Q: Which surface does this minibinder cover on its target, a gamma-glutamylcyclotransferase from Gammaproteobacteria?

Target: MSTLVAVYGTLKRGCSNHGLLQHSNFIGEDCLTCITLYDLGPYPGAKLQASQGIVVEVFDVDDREMQLLDNLEEYLADAPDQGMYDRQQVMTRFGLAWIYLYNRPVDEASAQRSGSWQAV

Starting binder: MTEAEIYAEIFADDLEEVQEQLDAVDFDNEEDVEYLIHIDKQARKFFRELPYVDSLEDARRALDDLLEEIREFREKQRREAQ

Backbone model:
Amino acid sequence: MSTLVAVYGTLKRGCSNHGLLQHSNFIGEDCLTCITLYDLGPYPGAKLQASQGIVVEVFDVDDREMQLLDNLEEYLADAPDQGMYDRQQVMTRFGLAWIYLYNRPVDEASAQRSGSWQAV
Amino acid sequence: MTEAEIYAEIFADDLEEVQEQLDAVDFDNEEDVEYLIHIDKQARKFFRELPYVDSLEDARRALDDLLEEIREFREKQRREAQ
């Protein structure tokens, strides 16, 4: 069974955590207007807030890869609002994809409402 | 620059050491993947908390705690692999 994940930060190709997806199929890029990114240091967090379009990369992941991502993002399936990130499905041009959403407060001055997150 | 970025510059050598350990991860090795995920979680916590520390001394203590946690986790992995 195929499961799509849209990533916007350290899991993107060429970024520090991408190796967790090294065996996943890269499906393509999309531009999502339903999320805004915020600076959390050397990594970003997304909120479900309207934007002018945030570039994401979509991967087809298996169950083991999804478990690794849930572990990395500290997603708690039995208490999704208590983890560091929640996740929800959003529509992409490739179909519904999971996307990780930061649960904690953010600095609104760091908002990125368009484009790609740039790793340092 | 954010305060997190300022402290990252001050502690650059220690943070570079952490990055070198992350860069050496073999993603086909289960223990290395566990180690990477653990480090990444601890590093994210460190950077998330930096803007709220009151002093450079508190920032240094938080960094030392991160480095100790990384070392202790790897030692635990090696014991369990024996």

A: It covers a helical patch around target Leu20, Leu68 and Leu72, bordered by polar residues, and nearby loops bearing Pro42, Tyr43 and Met84. The binder uses its second helix and the preceding loop. All structures and binding effects here are computed rather than measured.

Q: What happens in the first trial, with binder arginine 44 to histidine and arginine 48 to lysine?

A: The variant is predicted to bind much more weakly. Position 44 loses a salt bridge to target Glu73 and a backbone hydrogen bond with Tyr43. Binder Lys48 gives up target Met84 and sits near the similarly charged Arg104. Either mutation could be costly.

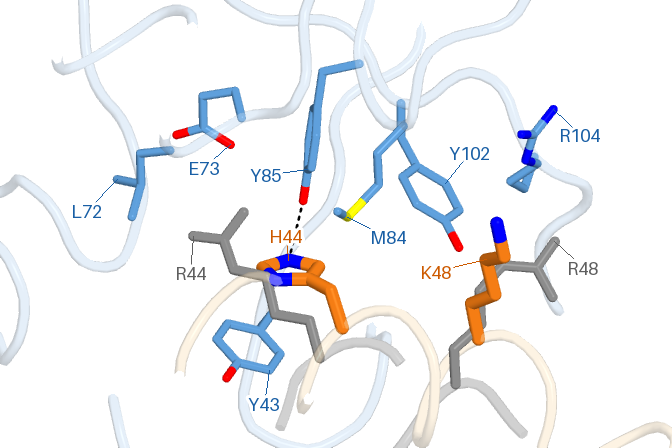
Arginine 44 to histidine and arginine 48 to lysine, with old side chains gray, new ones orange, and target residues, including Glu73 and Arg104, blue. Each close-up shows one of several predicted models, with close polar atoms joined by dashes; only those that persist from model to model count as bonds in the text.

Q: And aspartate 28 to serine with aspartate 40 to phenylalanine?

A: This pair is predicted to bind far more weakly. The original aspartates hydrogen-bond to target Gln22, His23 and Asn17, but the variant cannot be placed reliably, so its contacts are unknown.

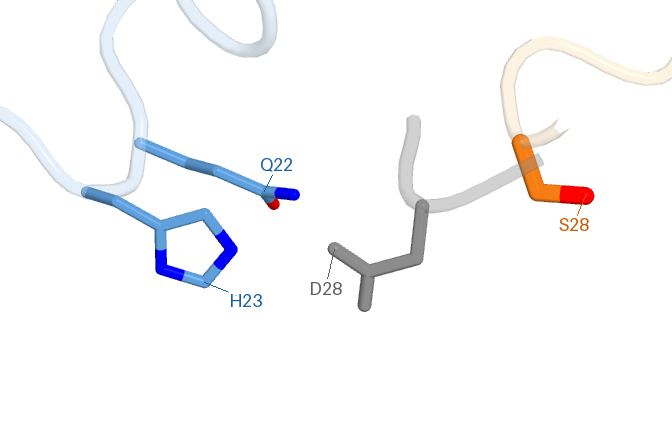
Aspartate 28 to serine, overlaid on the earlier pose beside target Gln22 and His23.

Q: What about leucine 36 to methionine and arginine 48 to phenylalanine?

A: The design is predicted to bind more weakly. Binder Met36 still meets target Leu20, while position 48 trades target Met84 for Tyr102 and Arg104. Binder Lys41 also stops resting against target Asn71, a loss that new contacts elsewhere may not repay.

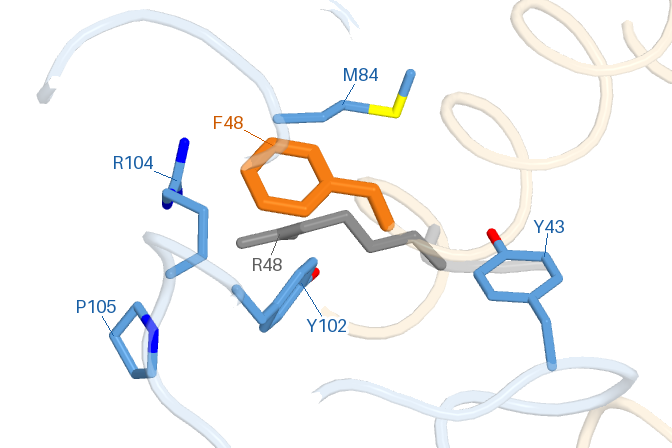
Arginine 48 to phenylalanine near target Met84, Tyr102 and Arg104.

Q: How does glutamine 21 to lysine fare with phenylalanine 27 to leucine?

A: It is predicted to bind more weakly. Position 21, in the first helix, makes no lasting contact either way. In the binder's loop, Leu27 keeps target Gly19 but exchanges Leu20 for Gln22, perhaps sacrificing hydrophobic burial.

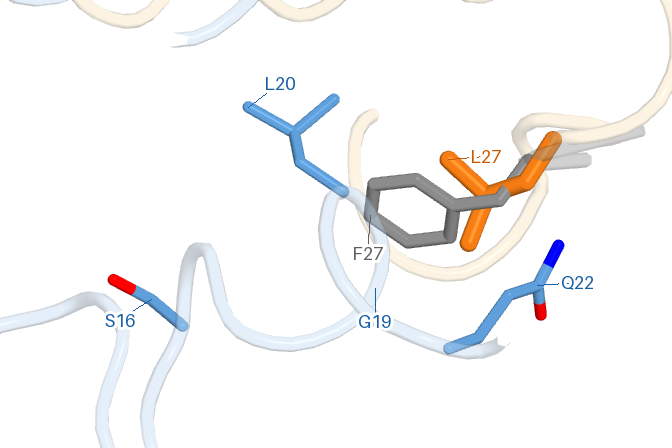
Phenylalanine 27 to leucine beside target Gly19, Leu20 and Gln22.

Q: And phenylalanine 27 to threonine with arginine 44 to tyrosine?

A: By prediction, it binds much more weakly. No dependable arrangement emerges, so disruption of the original contacts with target Leu20 and Glu73 is only a guess.

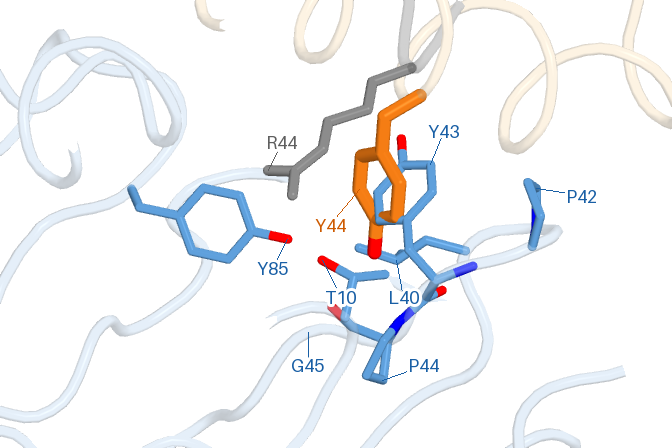
Arginine 44 to tyrosine, overlaid on the earlier pose near target Pro42 and Tyr43.

Q: What follows from leucine 22 to lysine and glutamate 68 to arginine?

A: This variant is predicted to bind much more tightly and becomes the incumbent, the design that further mutations build on. Binder Lys22 grazes target Ser16 and Asn17, where leucine makes no stable contact. Binder position 68, in the third helix, stays off the target. These contacts do not explain so large a gain.

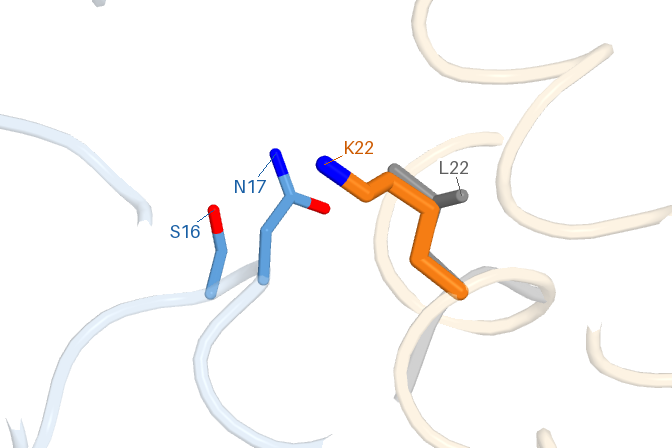
Leucine 22 to lysine beside target Ser16 and Asn17.

Q: What about aspartate 28 to glycine and leucine 36 to phenylalanine?

A: Predicted binding is essentially unchanged, so the incumbent stays. Binder Phe36 keeps target Leu20 and adds Asn17, which also gains a hydrogen bond from binder Lys22. Glycine forfeits the aspartate's hydrogen bonding, so gains and losses may cancel.

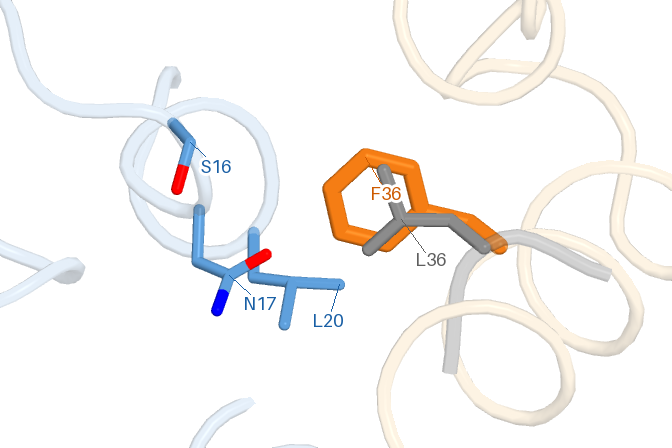
Leucine 36 to phenylalanine near target Asn17 and Leu20.

Q: How about arginine 44 to leucine and phenylalanine 47 to tyrosine?

A: The result is predicted to bind much more weakly. Binder Leu44 lies against target Pro42, Tyr43 and Met84, but lacks arginine's polar contacts, a plausible cost. Binder Tyr47 retains target Pro42 and adds Gly41, though it could share the blame.

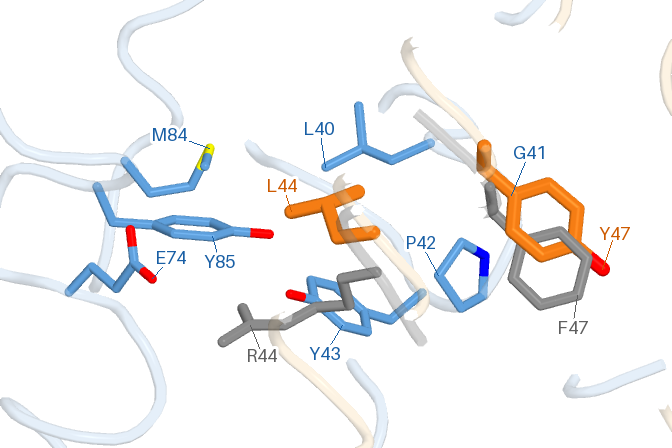
Arginine 44 to leucine and phenylalanine 47 to tyrosine near target Pro42, Tyr43 and Met84.

Q: And glutamine 19 to arginine with leucine 36 to phenylalanine?

A: Predicted to bind more tightly, this becomes the incumbent. Binder Phe36 and Lys22 again engage target Asn17, and binder Ile37 reaches target Leu68, as in the earlier Phe36 variant. Keeping binder Asp28 may let the larger side chain pay off, though binder Arg19 could contribute without steadily touching the target.

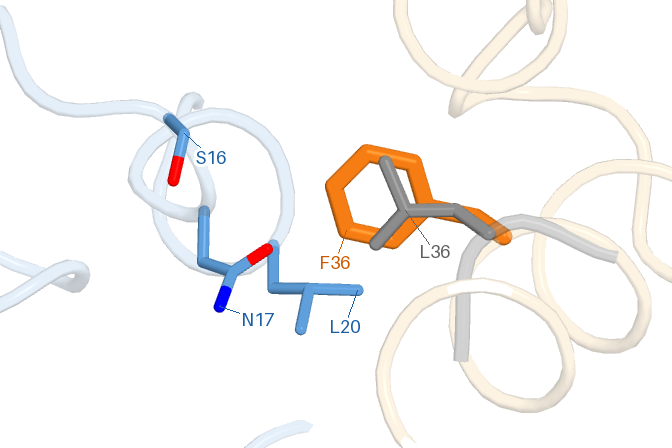
Leucine 36 to phenylalanine beside target Ser16, Asn17 and Leu20.

Q: What do lysine 41 to methionine and arginine 44 to histidine do?

A: With both, the design is predicted to bind far more weakly. Binder Met41 still touches target Glu74 but loses lysine's hydrogen bonds to Asn71. Binder His44 keeps target Tyr43 but lacks the hydrogen bond that the incumbent's arginine makes to the backbone of target Leu72. Losing these polar links probably matters.

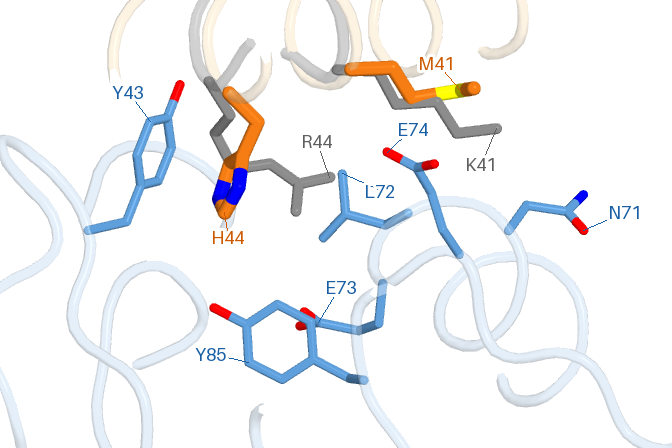
Lysine 41 to methionine and arginine 44 to histidine near target Asn71, Leu72 and Glu74.

Q: And aspartate 40 to tyrosine with arginine 44 to tyrosine?

A: That variant is predicted to bind much more weakly. Its position on the target is uncertain. Two bulky rings might crowd the interface and displace the hydrogen bonds to target Asn17 and Leu72.

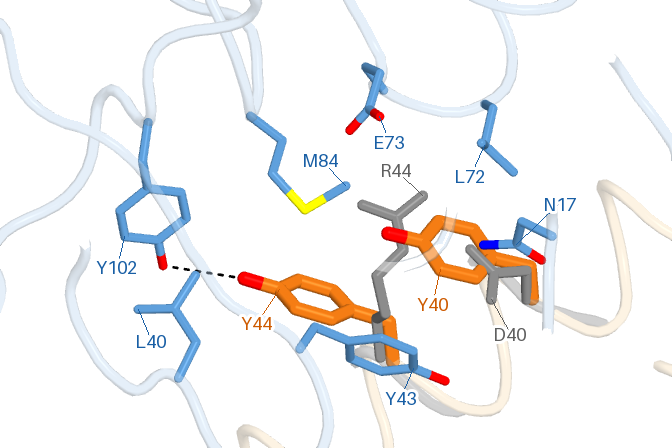
Aspartate 40 to tyrosine and arginine 44 to tyrosine near target Asn17, Tyr43 and Leu72.

Q: What about phenylalanine 27 to isoleucine and lysine 41 to serine?

A: Compared with the incumbent, it is predicted to bind far more weakly. Binder Ile27 preserves the ring's contacts, and its backbone adds a hydrogen bond to target Arg64. Binder Ser41 bonds to target Glu74 instead of Asn71. Meanwhile, binder Ile37 loses target Leu20 and Leu68, and binder Arg44 loses its bond to target Leu72, suggesting a less snugly seated helix.

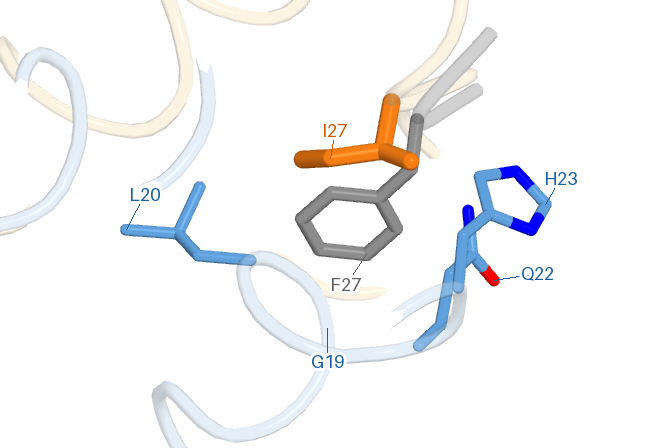
Phenylalanine 27 to isoleucine beside target Gly19, Leu20 and Gln22.

Q: How does arginine 44 to isoleucine fare with phenylalanine 47 to isoleucine?

A: It binds much more weakly, according to the prediction. Contacts with target Tyr43 and Pro42 persist, but the hydrogen bond to Leu72 disappears. Two beta-branched side chains may also suit the binder's helix poorly.

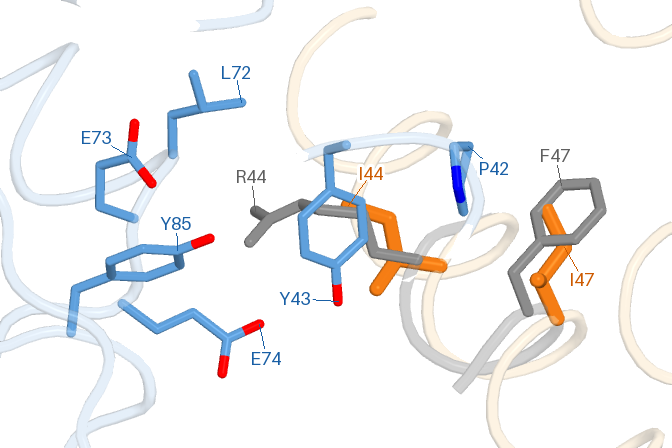
Arginine 44 to isoleucine and phenylalanine 47 to isoleucine near target Pro42, Tyr43 and Leu72.

Q: And valine 33 to alanine with phenylalanine 47 to tyrosine?

A: This design is predicted to bind far more weakly. Binder Ala33 loses valine's contact with target Leu68 and only brushes Leu20 and Arg64, while binder Lys22 stops hydrogen-bonding to target Asn17. Binder Tyr47 still meets target Pro42. Poorer hydrophobic coverage is a plausible cause, but the added hydroxyl cannot be ruled out.

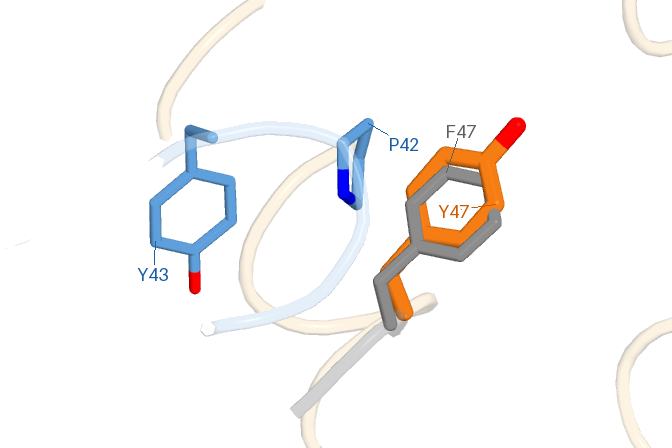
Phenylalanine 47 to tyrosine beside target Pro42 and Tyr43.

Q: What follows from lysine 41 to arginine and arginine 44 to glutamate?

A: The prediction has it binding much more weakly. Binder Arg41 gains a salt bridge to target Glu74 but loses the bond to Asn71's backbone. Binder Glu44 makes a backbone hydrogen bond with target Tyr43 but gives up Leu72. Its negative charge may be unwelcome near target Glu73 and Glu74.

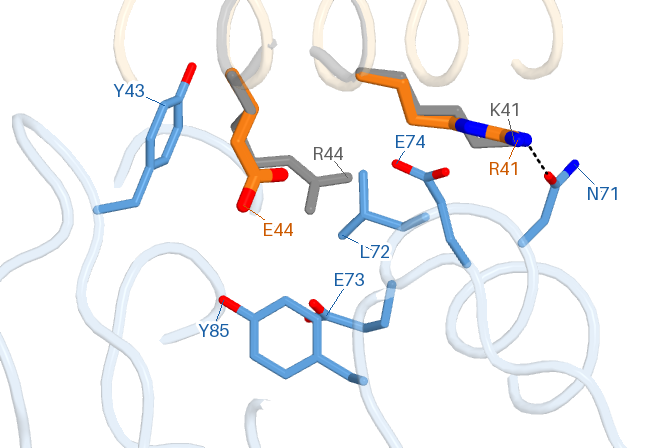
Lysine 41 to arginine and arginine 44 to glutamate near target Asn71, Glu73 and Glu74.

Q: And lysine 22 to arginine with valine 33 to phenylalanine?

A: The variant is predicted to bind far more weakly. Without a trustworthy model of the complex, the fate of the old contacts with target Asn17 and Leu68 is unknown. Phenylalanine may be too large for valine's space.

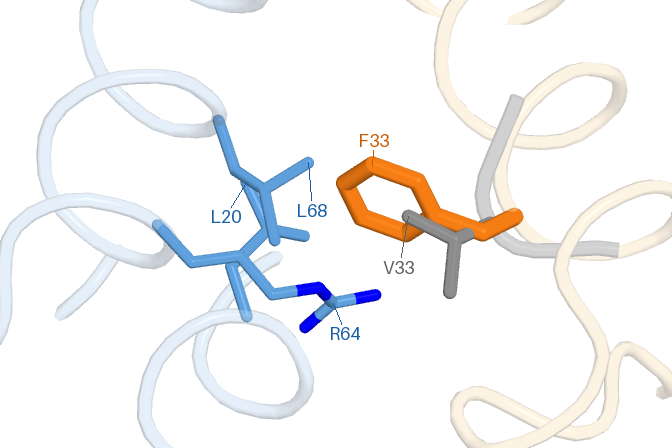
Valine 33 to phenylalanine near target Leu20, Arg64 and Leu68.

Q: Which design comes out best overall?

A: The incumbent carrying glutamine 19 to arginine, leucine 22 to lysine, leucine 36 to phenylalanine and glutamate 68 to arginine. It is predicted to bind much more tightly than the starting binder, with a confidently modelled interface.

Final binder: MTEAEIYAEIFADDLEEVREQKDAVDFDNEEDVEYFIHIDKQARKFFRELPYVDSLEDARRALDDLLREIREFREKQRREAQ

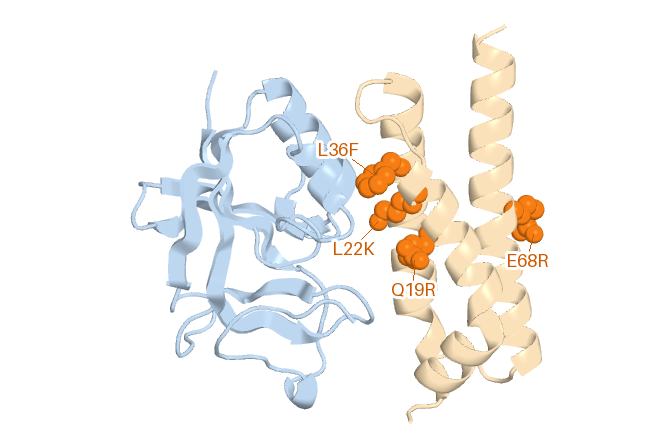
The final complex, with the target pale blue, the binder pale orange and the mutated side chains as orange spheres.

Q: What does this target want from a binder?

A: The predictions favor hydrophobic coverage of the target's leucine patch by binder Phe27, Val33, Phe36 and Ile37, with binder Phe47 against target Pro42. Around these, they favor hydrogen-bonding side chains: binder Lys22 and Asp40 to target Asn17, binder Asp28 to target His23, binder Lys41 to target Asn71, and binder Arg44 to the backbone of target Leu72. Binder Arg48 stays against target Met84 despite the nearby Arg104.

They argue against replacing binder Arg44, since every variant doing so is predicted to bind much more weakly. They also discourage aromatic rings at position 40, resizing position 33, and replacing binder Phe27, Lys41 or Phe47. Because the mutations come in pairs, each preference for a single position remains an inference.